Target, a FeoA family protein from Synergistales: MKKVHVYNLKDLQNGVTAQIVQMPSGECRCRLEALGLREGKIIEKVSGMPFHGPITIIVDGRQIAIGWRISSRVIVKPLREFGHGA
Starting binder, a 93-residue minibinder: SKKKVIKLYKKVGKELKKSPLLSEENKERLYKMLKASVKVLKEKGNKKLAKIFKKQAKEFKKILENGVKFENKDGLIEMWENNYKTVLEVLKN

Structure prediction before any mutation:
């Protein structure tokens, strides 16, 4: 039985699909919502730039880049269907 | 060289603070800055950081080629500040 863990978006592995469980508050929330992010939304982490560079995700079929600090304030839950125990 | 990479960082920093990001000229200069950083880090023998900056350059190029939208310019400024500080530290040694 797998335990589902939550991560800061910045720490999600590339290629992983996850659900947003917590958005930041304040002005950065408004900017992220304008790009289609909100609690419940499914996203895929495409890539991250190492050394605190922006990360890239897919949301609603669109690629967007999010700053490293703001990505640390978005909490996600991987949709790991890795019953890879097959 | 040391002087060339510092000049690129200063110019890119001014561009990030003054104008909208992602003009063709700004994109090329920022990419050039990242590549110059890799060269200097290799010359100083810091292969680990050079590989990190090389990956940054590759990812930045993909972002630009794919027309990826940024939430704002703050993320690029964050990267620029961290990279500049790191390059300056390496150049001191």
């Amino acid at each position: 039985m797998k335990k589902v863990h939550v991560y800061n978006l910045k720490d999600l592995q590339n290629g992983v699909t996850a659900q947003i469980v917590q958005m930041p508050s304040g002005e950065c929330r408004c900017r992220l919502e304008a790009l289609g992010l909100r609690e419940g939304k499914i996203i895929e982490k495409v890539s991250g730039m190492p050394f605190h560079g922006p990360i890239t995700i897919i949301v609603d079929g669109r690629q967007i880049a999010i700053g490293w600090r703001i990505s640390s304030r978005v909490i996600v839950k991987p949709l790991r269907e890795f019953g890879h125990g097959a | 060289s040391k002087k060339k990479v510092i000049k690129l960082y200063k110019k890119v920093g001014k561009e990030l603070k003054k104008s909208p990001l992602l003009s063709e000229e700004n994109k090329e200069r920022l990419y050039k800055m990242l590549k110059a950083s890799v060269k200097v880090l290799k010359e100083k023998g810091n292969k680990k950081l050079a590989k990190i900056f090389k990956k940054q350059a590759k990812e930045f190029k993909k972002i630009l080629e794919n027309g990826v939208k940024f939430e704002n310019k703050d993320g690029l400024i964050e990267m620029w500040e961290n990279n500049y500080k790191t390059v300056l530290e390496v150049l001191k040694n």

FeoA proteins are small bacterial proteins associated with ferrous iron uptake. The target site combined an exposed, largely nonpolar loop (Met49, Pro50, Phe51), a strand running through Gln63, Ile64 and Ala65, and two positively charged residues, Arg31 and Arg69. In the starting design, helix 3 of the binder lay against the target's Met49, Pro50 and Phe51. The binder loop at residues 68 to 72 ran beside the target strand, with Lys69 and Glu71 each forming backbone-to-backbone hydrogen bonds with target Ala65. Helix 4 placed Glu78 at target Arg69. All structures here were modelled, and every reported effect rests on how a structure prediction model scored the interface, not on an experiment. Each trial was compared with the incumbent, the best design up to that point.

Trial 1 combined two swaps, isoleucine 63 to leucine and asparagine 83 to tryptophan. Ile63, on helix 3, rested against target Met49, while Asn83, on helix 4, only grazed target Phe51. There was reason to expect that the pair made binding to the target weaker, so the incumbent stayed. Neither new side chain was placed reliably in the model, so the contacts gave no firm reason.

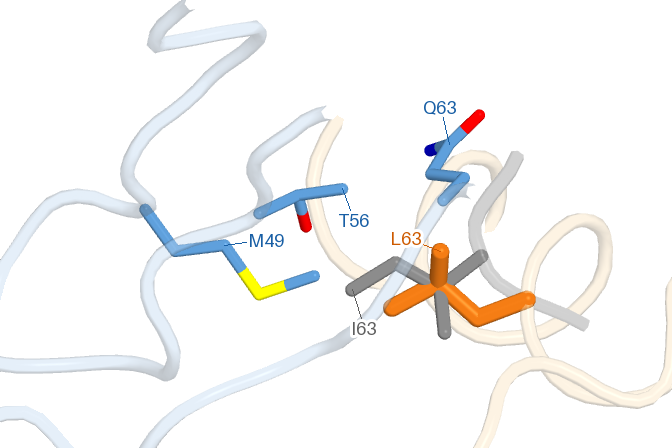
Close-up of isoleucine 63 to leucine, with the old side chain in gray, the new one in orange, and target residues Met49, Thr56 and Gln63 in blue. Throughout, dashed lines are the polar contacts of just the one model drawn; the description keeps to bonds found in a majority of the models.

Trial 2 changed glutamate 59 to aspartate and lysine 69 to arginine. Glu59, on helix 3, lay against target Met49; Lys69, in the loop, held target Ala65 through its backbone. With both swaps made, binding was predicted to be comparable, and the incumbent was kept. Asp59 made only marginal contact with target Gly48, Met49 and Pro50, while Arg69 kept the backbone hydrogen bond. Arginine preserves lysine's positive charge, which may be why little changed there.

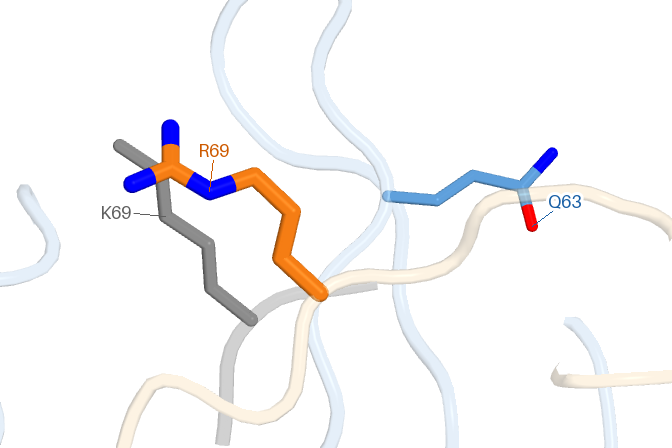
Close-up of lysine 69 to arginine beside target Gln63.

Trial 3 brought three swaps: glutamine 56 to glycine, leucine 76 to proline and methionine 79 to tyrosine. The Gln56 side chain hydrogen-bonded to the backbone of target Pro50 and lay against that residue. Leu76 was at the fringe of target Pro54, and Met79 rested on target Gly53 and Pro54. The complex with this variant was predicted to bind far less tightly than the incumbent, which remained in place. None of the new residues had a dependable modelled position. Glycine and proline both tend to disfavor helices, a possible cause, but the three effects could not be separated.

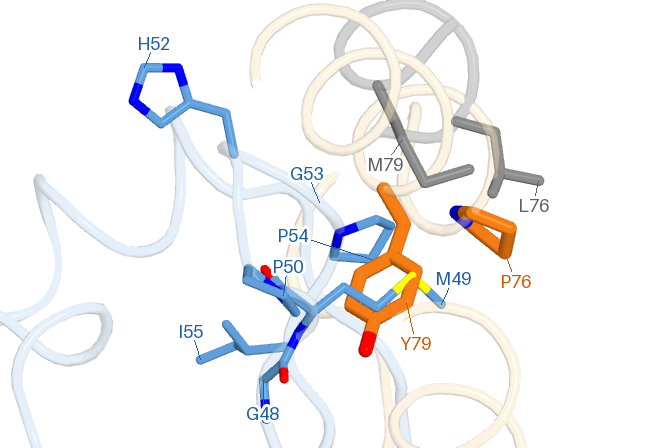
Close-up of methionine 79 to tyrosine and leucine 76 to proline, laid onto the earlier design's pose, near target Met49, Pro50, His52 and Pro54.

Trial 4 paired glutamine 56 to alanine with threonine 86 to valine. Gln56 still had its hydrogen bond and contact at target Pro50, and Thr86, on helix 4, sat against target Phe51. With the two swaps, the association was predicted to improve by a large margin, and both were carried forward. Ala56 kept the contact with Pro50 but not the hydrogen bond, and Val86 stayed on Phe51. Elsewhere, Leu49 reached Phe51 and Glu71 formed a salt bridge with target Arg31, while Lys55 left Pro50. Less polar side chains may suit this nonpolar loop, though the trial did not show which swap mattered.

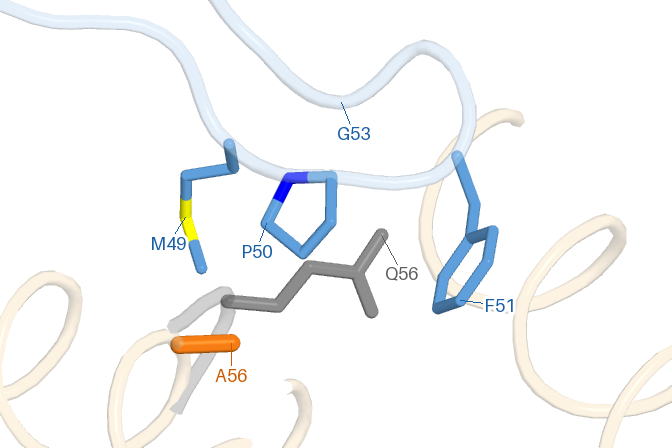
Close-up of glutamine 56 to alanine near target Met49, Pro50, Phe51 and Gly53.

Trial 5 tested phenylalanine 60 to tyrosine together with glutamate 78 to glutamine. Phe60 covered target Met49. The Glu78 side chain hydrogen-bonded to the backbone of target Trp68 and Arg69 and also lay against Arg69. The double mutant was classified, by prediction, as strongly affinity-reducing, and the incumbent was retained. Tyr60 still covered Met49, but Gln78 was left with only slight contact at target His52 and Arg69, and Glu71 lost target Leu32 and Ile70. Loss of the negative charge beside Arg69 is a plausible contributor.

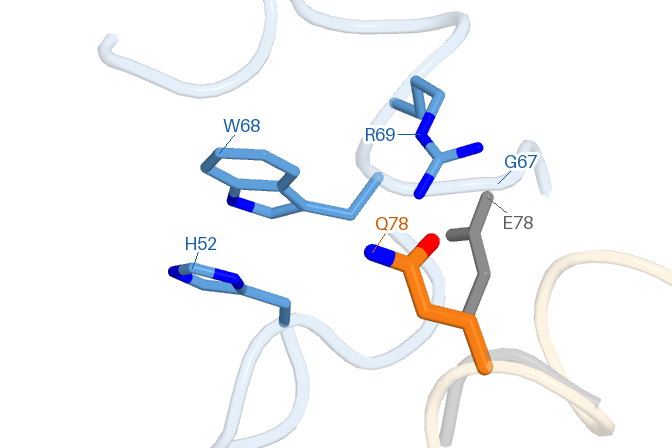
Close-up of glutamate 78 to glutamine near target His52, Gly67, Trp68 and Arg69.

Trial 6 introduced glutamate 59 to isoleucine, lysine 69 to isoleucine and glycine 75 to valine. In the incumbent, Glu59 hydrogen-bonded to target Ser47, Lys69 paired with target Ala65 through its backbone, and Gly75 sat at the margin of target Pro54 and Gly67. The modelled variant was stickier toward the target, and all three swaps were adopted. Ile59 now covered target Met49, Ile69 had backbone hydrogen bonds with both Gln63 and Ala65, and Val75 filled in against Pro54, Ile66 and Gly67. Added nonpolar surface probably helped, without showing which swap contributed most.

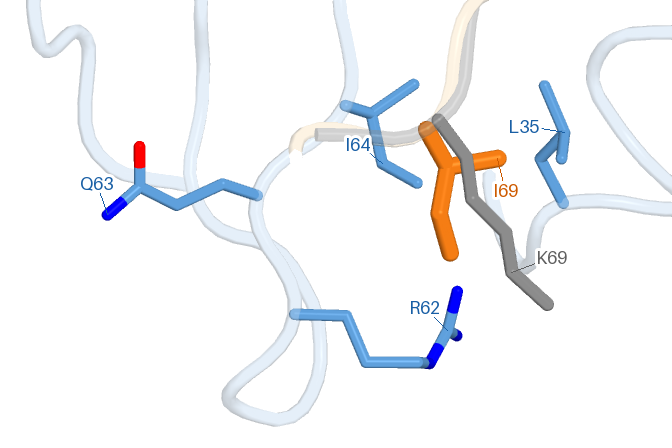
Close-up of lysine 69 to isoleucine near target Leu35, Arg62, Gln63 and Ile64.

Trial 7 joined leucine 49 to phenylalanine, phenylalanine 53 to valine and glutamate 78 to aspartate. Leu49 and Phe53 both rested on target Phe51, and Glu78 held the backbone of target Trp68 and Arg69 while contacting both residues. There was reason to expect much weaker binding from this combination, and the incumbent stood. Phe49 kept Phe51, Val53 hardly reached it, and Asp78 had no lasting contact. Aspartate carries the same charge as glutamate but is shorter, so reach may have been the problem at 78.

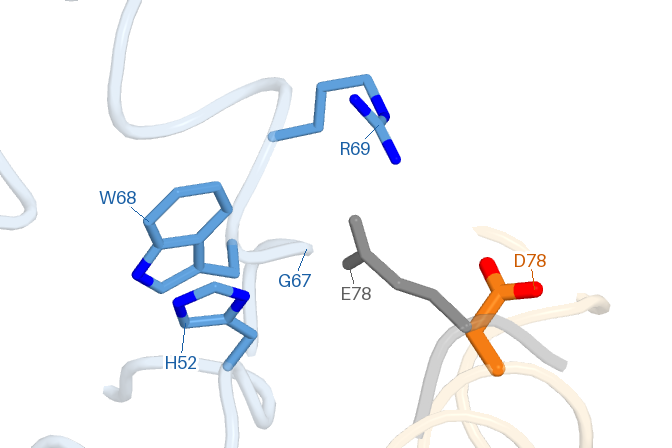
Close-up of glutamate 78 to aspartate near target His52, Gly67, Trp68 and Arg69.

Trial 8 made the swaps leucine 49 to methionine, isoleucine 59 to lysine and isoleucine 69 to leucine. The old residues contacted target Phe51, target Met49, and the backbone of target Gln63 and Ala65, respectively. With these changes, binding was predicted to be comparable, so the incumbent was unchanged. Met49 of the binder stayed on Phe51, Lys59 kept target Met49 and added a side-chain hydrogen bond to the backbone of target Gly48, and Leu69 kept both backbone pairings. The preserved contacts fit the flat result.

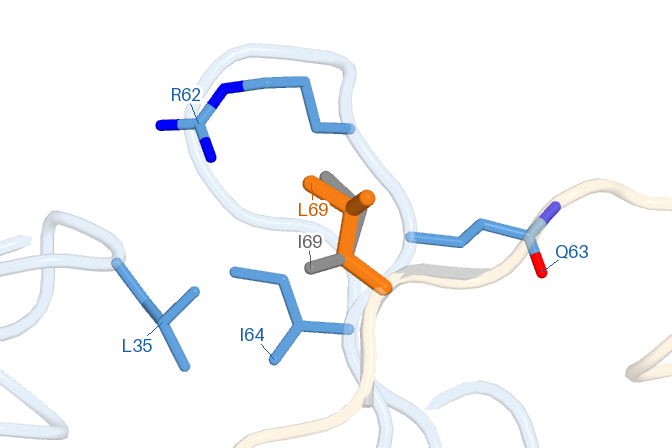
Close-up of isoleucine 69 to leucine near target Leu35, Arg62, Gln63 and Ile64.

Trial 9 replaced isoleucine 52 with glutamate, isoleucine 63 with methionine and asparagine 72 with aspartate. Ile52 lay on target Pro50 and Phe51, Ile63 only skimmed target Met49 and Thr56, and Asn72 rested on target Arg31. The complex with this variant was predicted to bind more tightly than the incumbent, and the three swaps were kept. Glu52 held Phe51 but not Pro50, Met63 settled on target Met49, and Asp72 gained a salt bridge with Arg31. Opposite charges at Asp72 and Arg31 offer a likely partial reason.

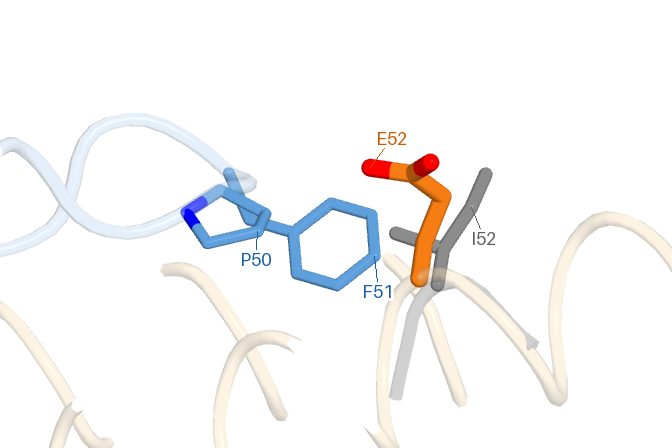
Close-up of isoleucine 52 to glutamate near target Pro50 and Phe51.

Trial 10 changed two loop residues of the binder, leucine 21 to valine and glycine 67 to lysine. Leu21 had no lasting target contact, and the binder's Gly67 was only marginally near target Gln63. With both swaps, the association was predicted to improve, and they joined the incumbent. Neither Val21 nor Lys67 made a lasting contact with the target, so the contacts did not explain the gain.

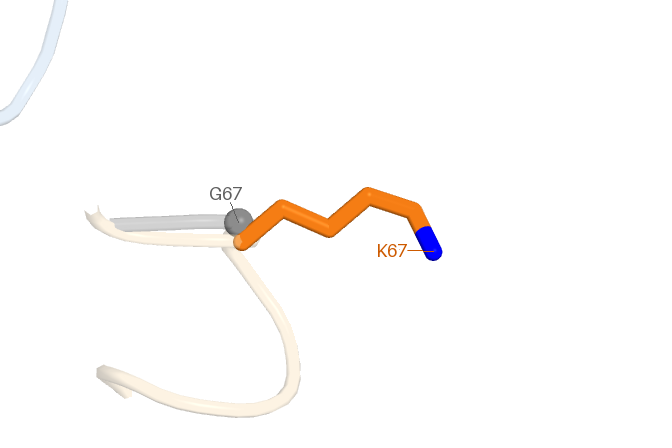
Close-up of glycine 67 to lysine in the binder, with no target residue close enough to be drawn.

Trial 11 put in glutamate 71 to aspartate, aspartate 72 to glutamate and glutamate 78 to serine. Glu71 and Asp72 each formed a salt bridge with target Arg31, and Glu71 also contacted target Leu32 and Ile66 and paired with Ala65 through its backbone. Glu78 lay against target Gly67, Trp68 and Arg69, with side-chain hydrogen bonds to the backbone of the last two. The triple mutant was classified, by prediction, as strongly affinity-reducing, and was set aside. Asp71 kept the salt bridge and backbone pairing, but Glu72 and Ser78 had no lasting contacts. Serine is short and uncharged, which may explain the loss at 78.

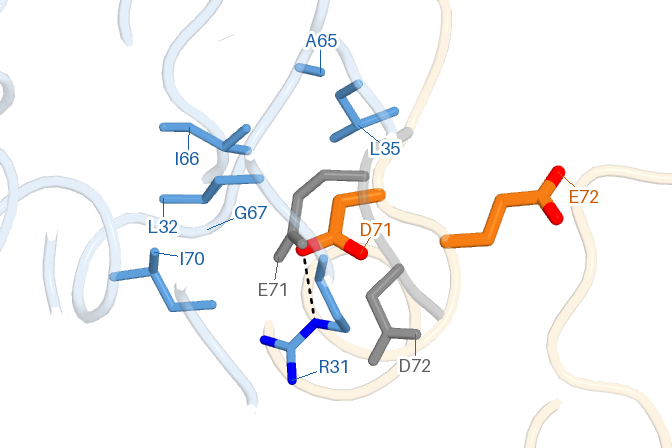
Close-up of glutamate 71 to aspartate and aspartate 72 to glutamate near target Arg31, Leu32, Leu35 and Ile66.

Trial 12 combined glutamate 52 to serine, glutamate 71 to glycine and glutamate 78 to aspartate. Glu52 rested on target Phe51, and Glu71 and Glu78 had the roles just described. The modelled variant was less sticky toward the target, and the incumbent remained. Ser52 stayed on Phe51, Gly71 retained only the backbone pairing with target Ala65, and Asp78 again lost its contacts. Asp74 gained a salt bridge with target Arg31, while Asp72 moved off that residue. Glycine has no side chain to replace glutamate's charge, a probable part of the decline.

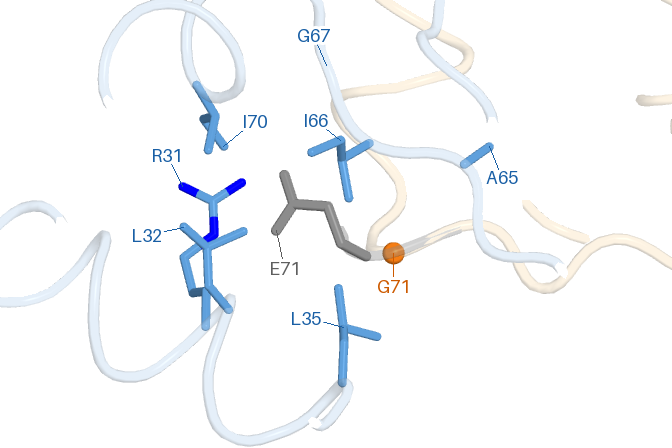
Close-up of glutamate 71 to glycine near target Arg31, Leu32, Ala65 and Ile66.

Trial 13 comprised glutamate 52 to glutamine, phenylalanine 53 to leucine and valine 68 to leucine. Glu52 and Phe53 both lay on target Phe51, and Val68 contacted target Gln63, Ile64 and Ala65. There was reason to expect that these swaps made binding much weaker, and none was kept. Gln52 and Leu53 held on to Phe51, whereas Leu68 touched Thr56 and Gln63 but lost Ile64 and Ala65. The largely preserved contacts did not account for so large a drop.

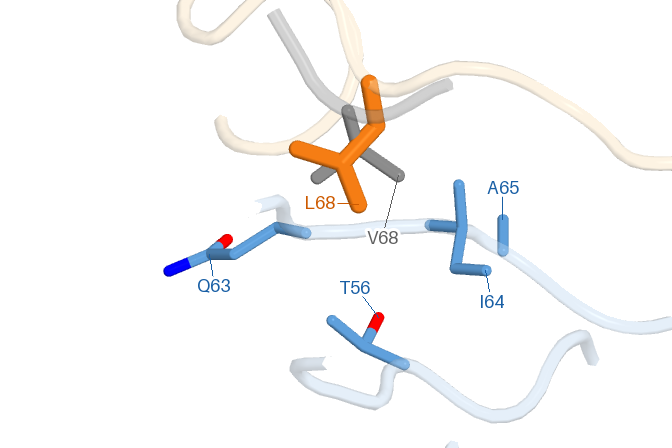
Close-up of valine 68 to leucine near target Thr56, Gln63, Ile64 and Ala65.

Trial 14 set phenylalanine 53 to histidine alongside isoleucine 59 to arginine. Phe53 rested on target Phe51 and Ile59 on target Met49. With this pair, binding was predicted to be much poorer, and the incumbent was left as it was. His53 stayed on Phe51, while Arg59 contacted target Ser47 and Met49 and hydrogen-bonded through its side chain to the backbone of Gly48. More polar side chains may suit these nonpolar neighbors less well, but the two effects were not separated.

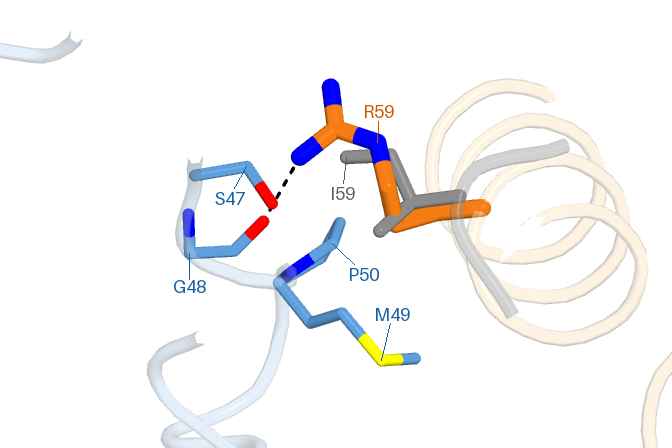
Close-up of isoleucine 59 to arginine near target Ser47, Gly48, Met49 and Pro50.

Trial 15 swapped isoleucine 69 to lysine and valine 75 to serine. Ile69 paired through its backbone with target Gln63 and Ala65, and Val75 lay against target Pro54, Ile66 and Gly67. The complex with this variant was predicted to bind less tightly than the incumbent, which was kept. Lys69 retained both pairings and added target Leu35, but Ser75 made only faint contact with its former neighbors. Serine is smaller and more polar than valine, a reasonable explanation for part of the loss.

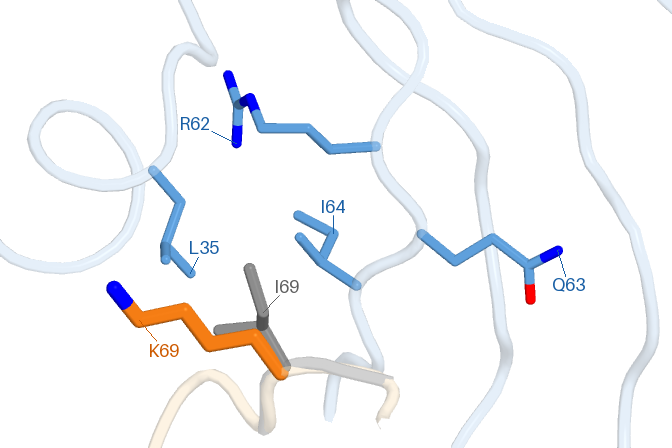
Close-up of isoleucine 69 to lysine, paired with the serine swap at 75, near target Leu35, Arg62, Gln63 and Ile64.

Trial 16 carried alanine 56 to glutamine, isoleucine 69 to lysine and valine 75 to glycine. Ala56 sat on target Pro50; Ile69 and Val75 had the contacts given above. With the three swaps, the association was predicted to deteriorate sharply, and the incumbent held. Gln56 touched target Met49 and Pro50 and regained its hydrogen bond to the Pro50 backbone, and Lys69 again reached Leu35. Gly75 was only marginally engaged, and Phe60 and Met63 both came away from target Met49. The missing side chain at 75 may have contributed.

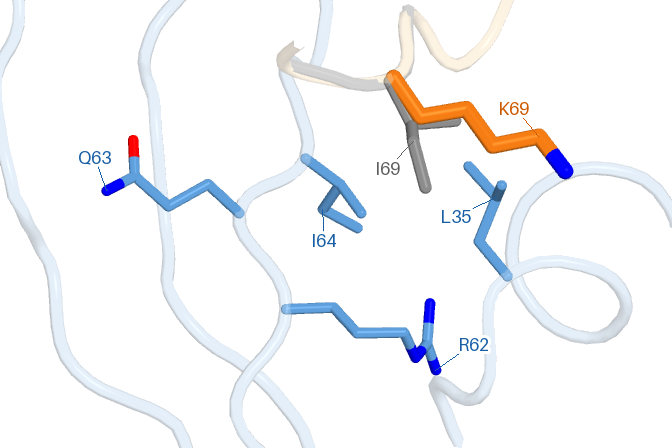
Close-up of isoleucine 69 to lysine, paired with swaps at 56 and 75, near target Leu35, Arg62, Gln63 and Ile64.

Trial 17 changed leucine 34 to valine and glutamate 78 to tyrosine. Leu34, on helix 2, was only just within reach of target Met49, and Glu78 still held target Gly67, Trp68 and Arg69. The double mutant was classified, by prediction, as strongly affinity-reducing, and it was not adopted. Val34 had no lasting contact, and Tyr78 touched Arg69 alone, without the hydrogen bonds to the target backbone. Tyrosine does not supply glutamate's negative charge, a likely factor.

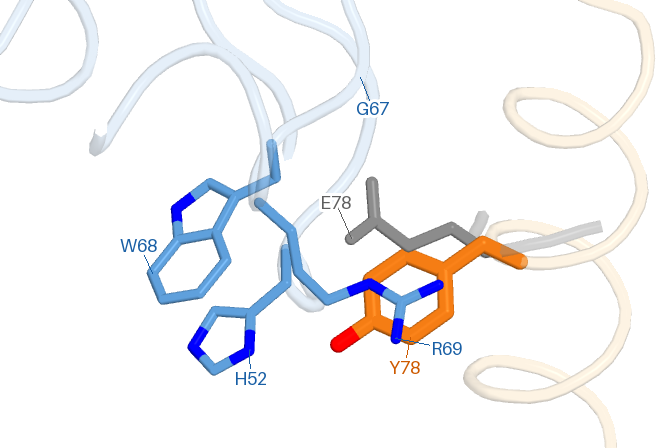
Close-up of glutamate 78 to tyrosine near target His52, Gly67, Trp68 and Arg69.

Trial 18 united leucine 49 to valine, alanine 56 to tyrosine and isoleucine 69 to leucine. Leu49 rested on target Phe51, Ala56 on target Pro50, and Ile69 kept its two backbone pairings. The modelled variant was much less sticky toward the target, and the incumbent stayed. Val49 lost Phe51, Leu69 preserved the pairings, and Tyr56 spread over target Met49, Pro50, Phe51 and Gly53. Valine is shorter than leucine, which may explain the loss at 49; the extra contacts of Tyr56 did not rescue the prediction.

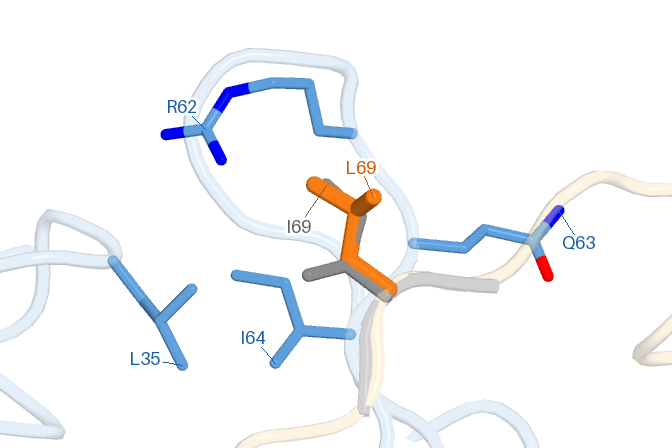
Close-up of isoleucine 69 to leucine, paired with swaps at 49 and 56, near target Leu35, Arg62, Gln63 and Ile64.

Trial 19 joined glutamate 52 to alanine, isoleucine 69 to lysine and phenylalanine 70 to leucine. Glu52 lay on target Phe51, Ile69 paired with the target strand, and Phe70 rested on target Ala65. There was reason to expect weaker binding from the combination, and the incumbent was unchanged. Ala52 kept Phe51 and Lys69 kept its pairings while reaching Leu35, but Leu70 only brushed Ala65. Met63 also left target Met49, and Val75 left Ile66 and Gly67. Leucine lacks phenylalanine's aromatic ring, which may have weakened the contact at 70.

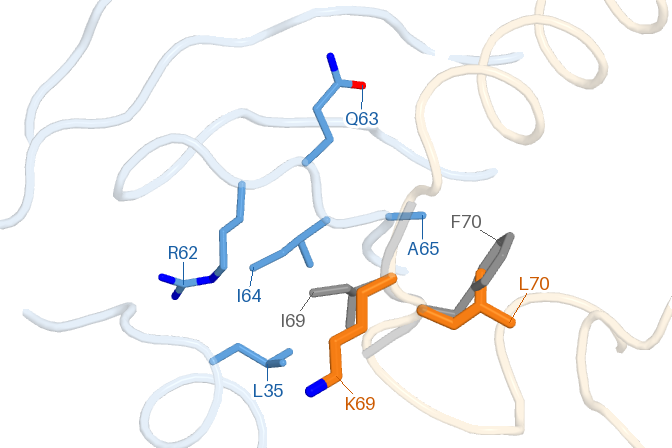
Close-up of isoleucine 69 to lysine and phenylalanine 70 to leucine near target Leu35, Gln63, Ile64 and Ala65.

The best design overall was therefore the one reached in trial 10, predicted to bind far better than the start. It carried valine 21, glutamate 52, alanine 56, isoleucine 59, methionine 63, lysine 67, isoleucine 69, aspartate 72, valine 75 and valine 86.
Final binder: SKKKVIKLYKKVGKELKKSPVLSEENKERLYKMLKASVKVLKEKGNKKLAKEFKKAAKIFKKMLENKVIFEDKDVLIEMWENNYKVVLEVLKN

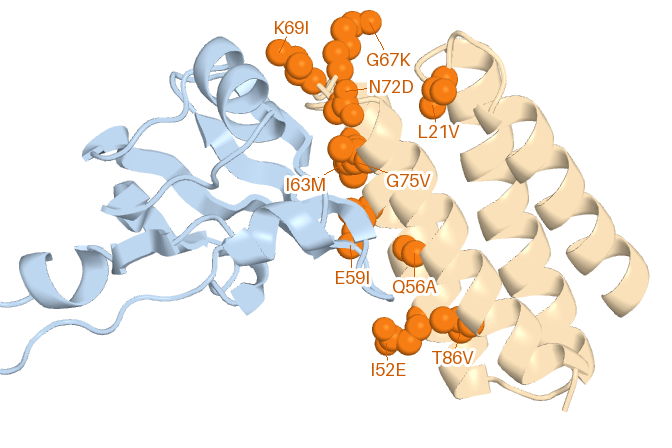
The whole final complex, with the target in pale blue, the binder in pale orange, and side chains that differ from the start as orange spheres.

The predictions favored a binder that met this target in three ways. Against the loop at target Met49, Pro50 and Phe51, they favored a mostly nonpolar helix: leucine or methionine at 49, phenylalanine at 53, small alanine at 56, and methionine at 63. Every replacement of Phe53 came in a strongly unfavorable combination, though never alone. Position 52 was an exception to the nonpolar pattern, since glutamate arrived with a gain and serine, glutamine and alanine with losses. Position 59 was tolerant: isoleucine was carried forward, but lysine appeared in a neutral combination.

Along the target strand, the backbone pairings of residues 69 and 71 mattered more visibly than the side chain at 69, which changed without breaking them. Valine at 75 was favored over serine or glycine for filling the space by target Pro54, Ile66 and Gly67.

At the charged residues, acidic side chains were favored: glutamate at 71 and aspartate at 72 facing target Arg31, and glutamate at 78 beside Arg69. Position 78 gave the most consistent warning, because glutamine, aspartate, serine and tyrosine all lost the hydrogen bonds to the target backbone, and every combination containing one was predicted to be worse. Both charge and length appeared to count there. The predictions also advised against assuming that more contacts mean tighter binding, as Tyr56 showed. Since most swaps were tested together, these preferences remain inferences about combinations, not proven effects of single residues.